Interface mutations in a minibinder designed against a tetracycline repressor

Target, a tetracycline repressor from Actinomycetes: MTKGQAEVIQAALQVLNDQGYAGVSLRAVARQMGVRMNTVVWHVKSKKRLDELMADAIVAGVSLEGLPKHWQKRAAELARRYRRALLAYRDGASVVVGTYAAEPATLAVADALTAAFLDGGFTEQEAAWTCWCVAYLTLGLCQEEQALPRAPVAESESEHLGALHRTWPFVQDGSFDERFDYGIAKLIAR

Starting minibinder, 65 residues: MDRLIESFYRGDSEYSRRGRGRYSEEEVRALFKAFDDSDAFDELDYDDDEDVLWEAFLDFIERNR

Predicted complex (target, then binder):
């Protein structure tokens, strides 16, 4: 990554936090930096490429230092760090989910998570697909958490439904943190 | 840049057809560099929409022949 690209990415992440993902455009980044459009285009080439670089910069917030030695704790900690990285920026999950980034930070996190599963005795296919499932769960929950607030559904709307009514206290209860931990625990169980 | 100019000059799109009969590849490259430096490009919000980009470029050419 060049120094100019790094500056463009940092400006884009600031636009992301200030205006949300809908506000991120090549022109908005140029305005943030106080430069002309051709300067931004020179460094990142396209909006698609900017999105790829932003996604990897968000994932670069995942530290690979100080991870637990036990594979289950290590996988869980990596998943938690991934969630925190996505939540560190306004609409961060939307940037990452909308962009396939085969970039250094993203690949390093995927590799570390896959290695934890392999250490746990997963087959190669199990490790690869469980890594995807961790990503899908984390991105989906982060997008839900980052979405605009929604009105709670009243209990009366579930009364005609058997299974949903019986489970309603838990459907309406539990934080995003608790539901994330529950889902990750299920994915990493052997 | 070079890939975009190549697409414009040698592609099968409506914009390619409008350009090939009027301008050489050398002329298109020179005109696009001028466009890239122009206020028209600086104010353009195209975000990879090639139709928006090429319409703006063709308008630039007509104004600055």
């Amino acid at each position: 990554m060049t120094k100019g690209q790094a500056e463009v990415i940092q400006a884009a992440l600031q636009v992301l936090n200030d205006q949300g993902y809908a506000g991120v455009s090549l022109r908005a980044v140029a305005r943030q930096m106080g430069v002309r459009m051709n300067t931004v285009v020179w460094h990142v080439k396209s909006k698609k490429r900017l999105d790829e670089l932003m996604a990897d910069a968000i994932v670069a917030g995942v530290s690979l230092e100080g991870l637990p030695k036990h594979w289950q704790k290590r996988a869980a900690e990596l998943a938690r760090r991934y969630r925190r990285a996505l939540l560190a920026y306004r609409d961060g999950a939307s940037v990452v989910v909308g962009t396939y980034a085969a970039e250094p930070a993203t690949l390093a996190v995927a590799d570390a998570l896959t290695a934890a599963f392999l250490d746990g005795g997963f087959t190669e296919q199990e490790a690869a697909w469980t890594c995807w499932c961790v990503a899908y769960l984390t991105l989906g929950l982060c997008q839900e958490e980052q979405a605009l607030p929604r009105a709670p559904v009243a209990e009366s709307e579930s009364e005609h439904l058997g299974a949903l009514h019986r489970t309603w206290p838990f459907v309406q209860d539990g934080s995003f943190d608790e539901r994330f931990d529950y889902g990750i625990a299920k994915l990493i169980a052997r | 840049m070079d890939r975009l100019i190549e697409s414009f000059y040698r592609g099968d799109s409506e914009y390619s057809r409008r350009g090939r009969g009027r301008y050489s590849e050398e002329e298109v490259r020179a005109l696009f560099k001028a466009f890239d430096d122009s206020d028209a490009f600086d104010e353009l919000d195209y975000d990879d929409d090639e139709d928006v980009l090429w319409e703006a470029f063709l308008d630039f050419i007509e104004r600055n022949r």

The target site combined a hydrophobic patch (Leu26, Met37, Val41) with polar Asn38 and basic Arg36, Lys47 and Lys48. The starting binder met it with an acidic stretch spanning helix 3, helix 4 and the following loop, in which Phe41 lay against target Met37, Asn38 and Val41. All structures and outcomes described here were predicted computationally, and none was tested experimentally. Each trial was compared with the parent sequence, meaning the best design up to that point.

Trial 1 made Y46F at a binder loop tyrosine that rested against target Leu26 and Met37. The mutation was strongly disfavored by the calculation. The variant could not be placed reliably on the target. Since phenylalanine lacks only the hydroxyl, that group appeared to matter, although the contacts did not show why.

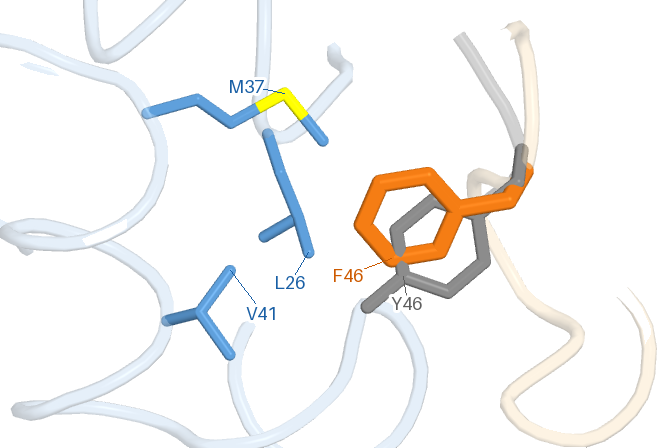
Y46F with target Leu26, Met37 and Val41; in close-ups, the old side chain is gray, the new one orange and target residues blue. These views use one predicted model apiece and draw its polar contacts as dashes; some don't hold up in repeat predictions, and the text doesn't count them.

Trial 2 introduced R3F in binder helix 1, where Arg3 had no persistent contact with the target. The variant was predicted to bind far worse. No dependable binding arrangement emerged, a result that the contacts left unexplained.

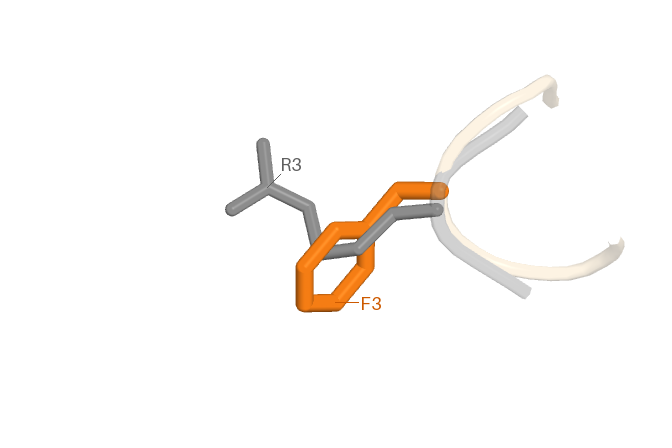
R3F, with the variant overlaid on the parent's pose and no target residue near enough to draw.

Trial 3 tested D37V in helix 3. Binder Asp37 hydrogen-bonded to target Arg36 through its backbone and to Asn38 through its side chain. The modelled interaction became much weaker, and the binder's position was uncertain. Valine branches close to the backbone and may have fitted poorly at this helix end.

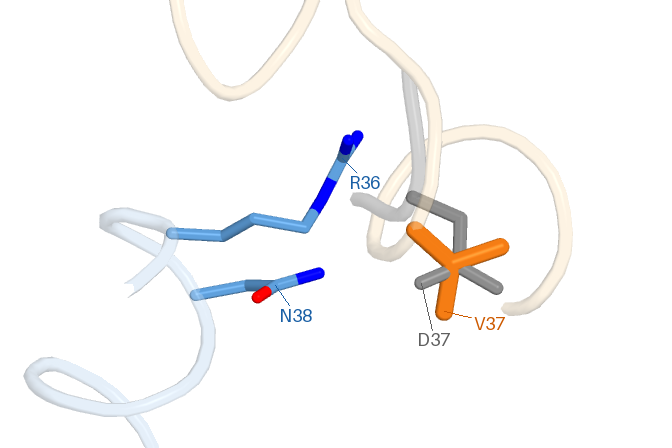
D37V beside target Arg36 and Asn38.

Trial 4 combined D37H, at the same position, with S38Q, at a loop serine whose backbone also bonded to target Arg36. The calculation strongly disfavored the pair and gave no reliable complex. Larger side chains may have crowded this turn, but neither mutation could be blamed individually.

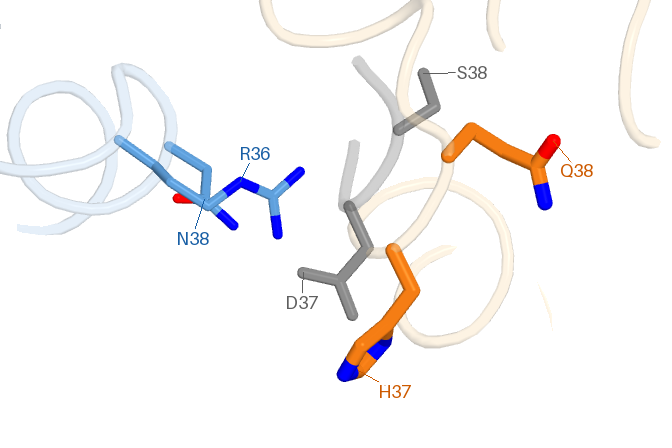
D37H and S38Q with target Arg36 and Asn38.

In trial 5, D42K reversed a charge in helix 4. Binder Asp42 lay against target Arg36, formed a salt bridge with it and hydrogen-bonded to the Met37 backbone. Predicted binding was far worse, with no well-defined placement. Lysine would probably be repelled by the arginine, and its side chain cannot accept a hydrogen bond as aspartate does.

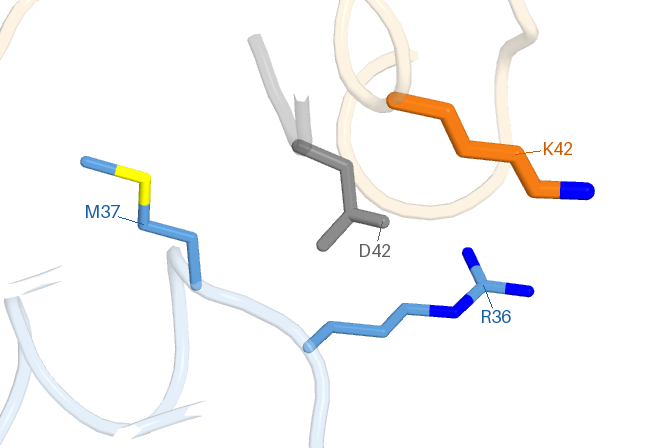
D42K near target Arg36 and Met37.

Trial 6 made D48L at a binder loop aspartate that touched target Ser46 and Lys47 and hydrogen-bonded to the backbone of Lys47 and Lys48. The modelled interaction weakened greatly, and the docking became unreliable. A leucine side chain cannot form those bonds, so the loop probably lost an anchor. The starting design remained the parent sequence.

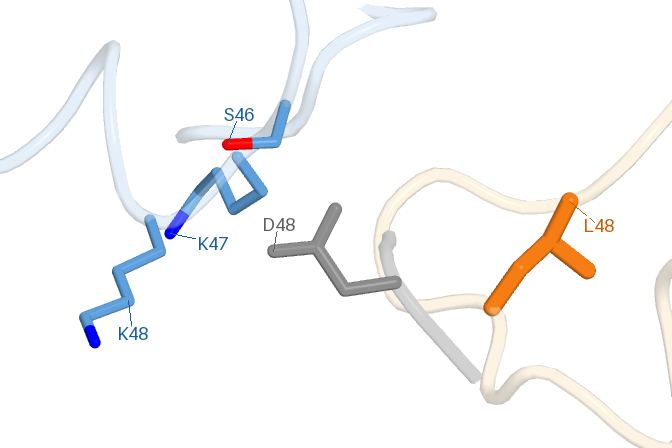
D48L overlaid on the parent's pose, with target Ser46, Lys47 and Lys48.

Trial 7 introduced D36F in helix 3, where binder Asp36 engaged target Asn38 only through a backbone hydrogen bond. The variant was predicted to bind better and became the parent sequence. Phe36 kept the bond and laid its ring against Asn38 and Val41, although binder Tyr46 lost contact with target Met37. Covering more of the hydrophobic patch likely accounted for the gain.

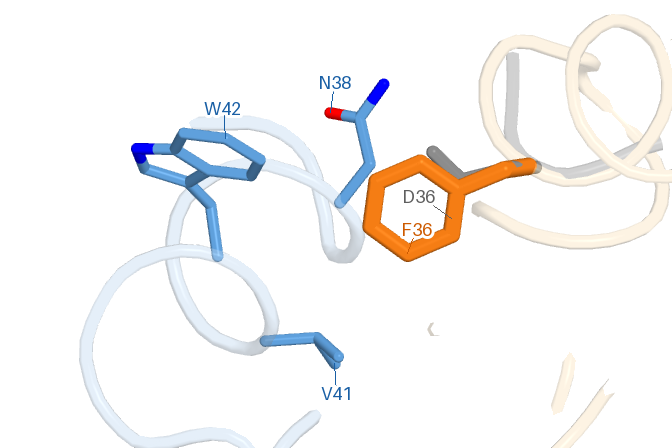
D36F with target Asn38, Val41 and Trp42.

Trial 8 tested D37A, shortening the binder aspartate that bonded to target Arg36 and Asn38. Predicted binding was essentially unchanged, and the parent sequence was retained. Ala37 kept the backbone bond to Arg36 but lost the bond to Asn38, which thus seemed dispensable here. Size or shape may explain the contrast with valine, though that was tested in a different parent.

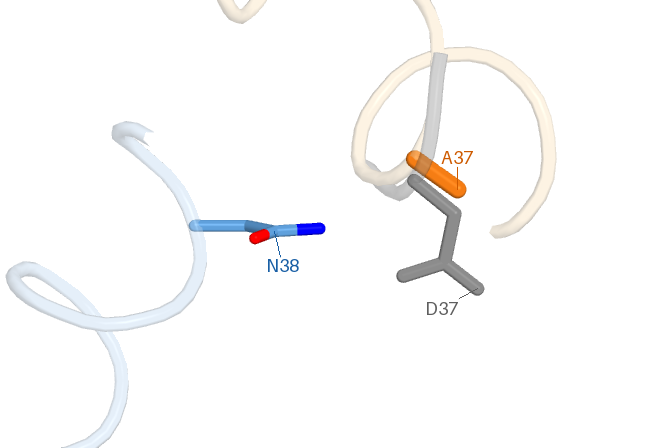
D37A beside target Asn38.

Trial 9 made D47I at a binder loop residue that lay against target Ser25 and Lys47 and hydrogen-bonded to the Leu26 backbone. The calculation heavily disfavored it. No trustworthy complex was obtained, plausibly because a branched, nonpolar side chain could not satisfy the target's backbone amide.

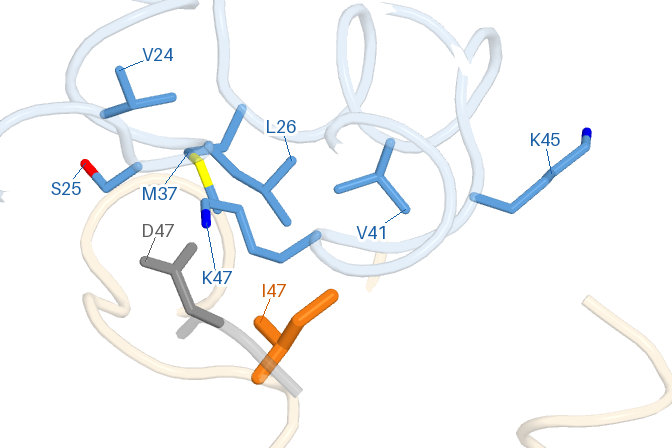
D47I overlaid on the parent's pose, with nearby target residues including Ser25, Leu26 and Lys47.

Trial 10 paired F36W with D37G. Binder Phe36 touched target Asn38 and Val41, while Asp37 bonded to Arg36 and Asn38. The modelled interaction grew stronger, and both mutations were carried forward. Trp36 preserved the phenylalanine's contacts, and Gly37 kept only the backbone bond to Arg36. Elsewhere, the backbone of binder Glu43 gained a bond to target Arg27, and Tyr46 settled against Leu26. A broader ring or a more flexible turn could have helped, but their contributions were not separated.

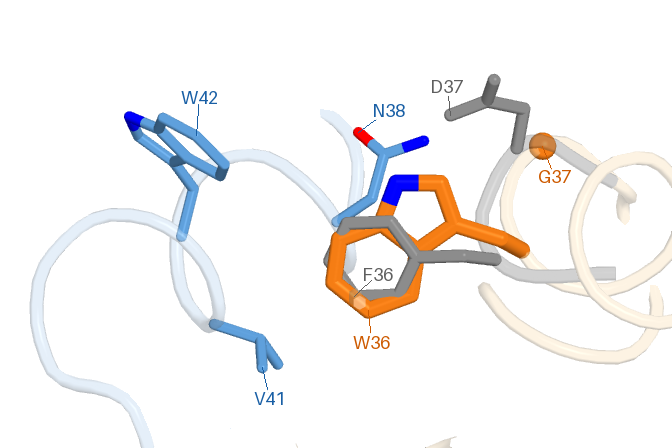
F36W and D37G with target Asn38, Val41 and Trp42.

Trial 11 applied R3F to this parent sequence, in which binder Arg3 lay against target Lys45, bringing like charges together. The variant was predicted to bind far better and was adopted as the parent. Phe3 contacted Val41 and Lys45, probably replacing repulsion with nonpolar packing. The opposite outcome in trial 2 suggested that the benefit depended on the intervening mutations at positions 36 and 37.

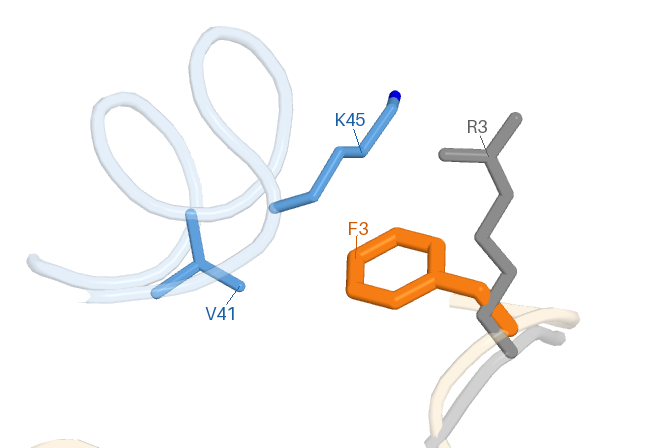
R3F beside target Val41 and Lys45.

Trial 12 combined D47N and D48A, neutralizing the binder aspartates that bonded to the target backbone at Leu26, Lys47 and Lys48. The pair was strongly disfavored by the calculation. Asn47 retained the contacts of Asp47, whereas Ala48 lost its hydrogen bonds and only grazed Lys47. Together with D48L, this pointed toward position 48, although a cost from removing the charge at 47 could not be excluded.

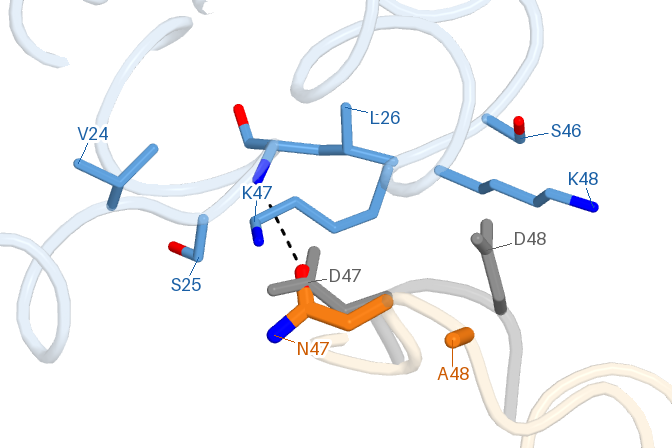
D47N and D48A with target Val24 to Leu26 and Ser46 to Lys48.

Trial 13 made W36H and D42Q. Binder Trp36 by then touched target Trp42 as well as Asn38 and Val41, and binder Asp42 lay against Arg36 while bonding to the Met37 backbone. Predicted binding fell sharply, and the binder had no clear placement. Both a smaller, more polar ring and the loss of charge beside Arg36 were plausible causes.

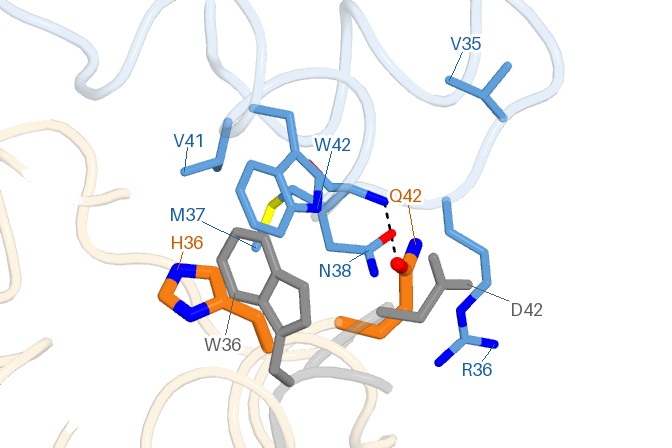
W36H and D42Q with target residues including Arg36, Met37, Asn38, Val41 and Trp42.

Trial 14 introduced L44F at a binder loop leucine in marginal contact with target Arg27 and Met37. The variant was predicted to bind much worse. Phe44 pressed against Met37 and the backbone of binder Asp42 gained a bond to Arg27, but Tyr46 lost its contact with Met37. The ring may have disturbed the loop, although losing that same contact had been tolerated in trial 7.

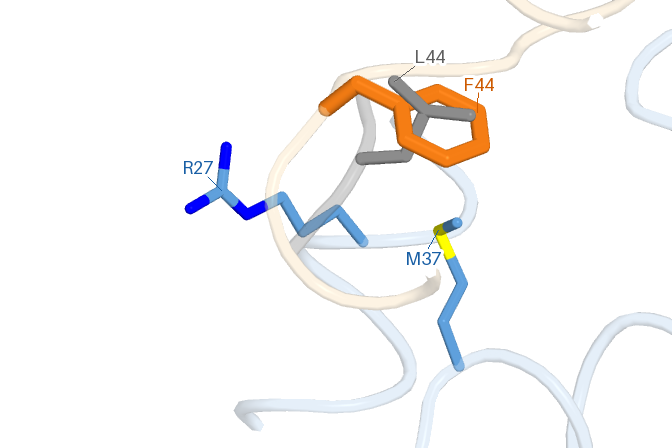
L44F near target Arg27 and Met37.

Trial 15 combined S38E and D39S. Both binder residues engaged target Arg36, Ser38 through its backbone and Asp39, in helix 4, through a salt bridge. The modelled interaction became far weaker, with no reliable bound geometry. An acid moved one position along may have been unable to replace the salt bridge, though neither mutation was tested alone.

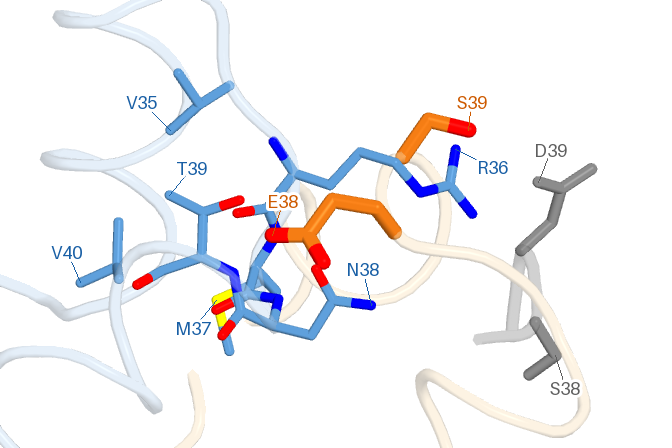
S38E and D39S overlaid on the parent's pose, with target Val35 to Val40.

Trial 16 tested E43Y in helix 4, where binder Glu43 bonded through its backbone to target Arg27. The calculation showed no clear preference, so the parent sequence stood. Tyr43 lay against Arg27 without the hydrogen bond, perhaps an even exchange.

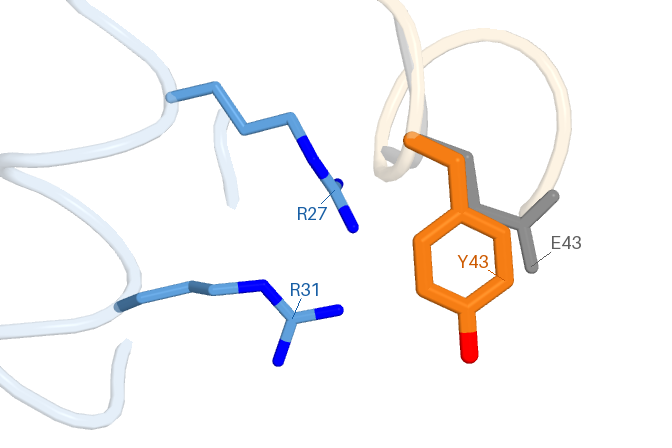
E43Y with target Arg27 and Arg31.

In trial 17, E43D shortened the same glutamate beside target Arg27 while keeping its charge. Predicted binding stayed about level, and Glu43 was retained. Asp43 only brushed Arg27, suggesting that the interface depended little on this position.

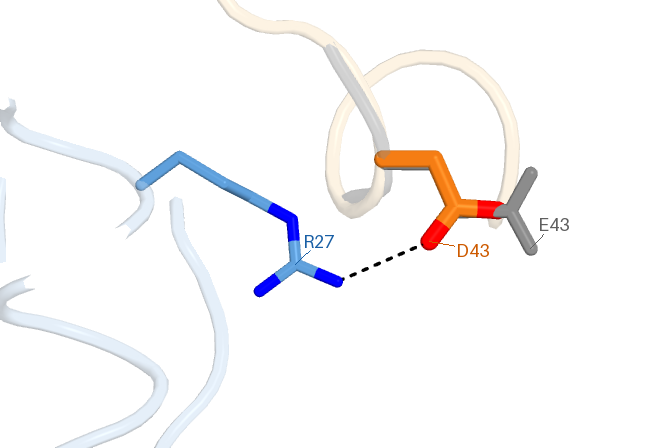
E43D beside target Arg27.

Trial 18 paired R18I with D45G. Binder Arg18, in helix 2, had no lasting target contact, whereas loop residue Asp45 lay against target Arg27 in a salt bridge. The variant was predicted to bind worse and was set aside. Neither new residue held a contact with the target, and binder Tyr46 no longer touched Met37. The lost salt bridge and a looser loop were likely causes, but an effect of R18I on the fold remained possible.

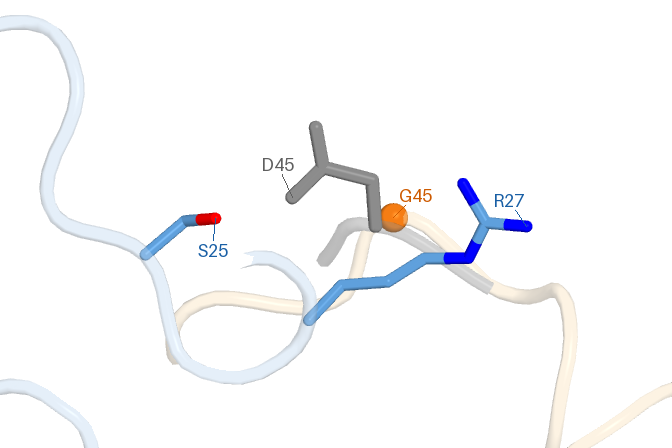
D45G with target Ser25 and Arg27.

The best design overall came from trial 11 and carried R3F, D36W and D37G relative to the start. It was predicted to bind far better than the starting design, and its interface was modelled with confidence.

Final sequence: MDFLIESFYRGDSEYSRRGRGRYSEEEVRALFKAFWGSDAFDELDYDDDEDVLWEAFLDFIERNR

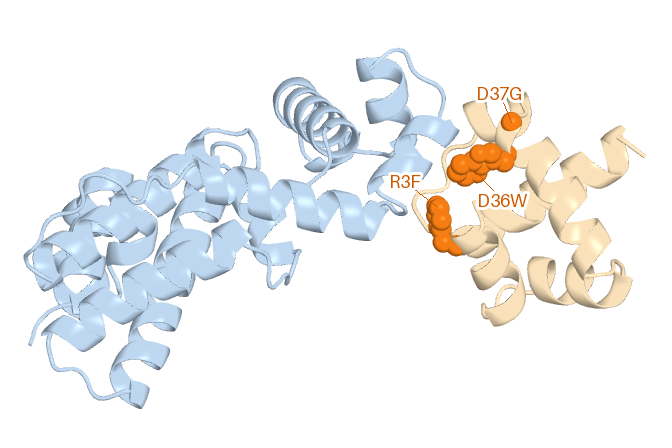
The final complex, with the target pale blue, the binder pale orange and side chains that differ from the start as orange spheres.

The predictions favored a binder that covered the target's hydrophobic patch with aromatic rings: Phe3 against Val41 and Lys45, Trp36 against Asn38, Val41 and Trp42, Phe41 (never varied) against Met37, Asn38 and Val41, and Tyr46, with its hydroxyl, against Leu26 and Met37. Phe3 was favored only in the design that already had Trp36 and Gly37. Around these rings, the predictions favored short acidic side chains, with Asp39 and Asp45 paired to target Arg36 and Arg27, and Asp42, Asp47 and Asp48 hydrogen-bonded to the target backbone. Support for Asp39 and Asp45 came only from double mutants.

Binder position 37 accepted alanine or glycine, and position 43 tolerated tyrosine or aspartate. By these calculations, the changes to avoid were bulky or branched residues in the turn at 37 and 38, a positive charge at 42, phenylalanine at 44 or 46, and nonpolar side chains at 47 or 48, where the target offered backbone groups in need of hydrogen-bond partners.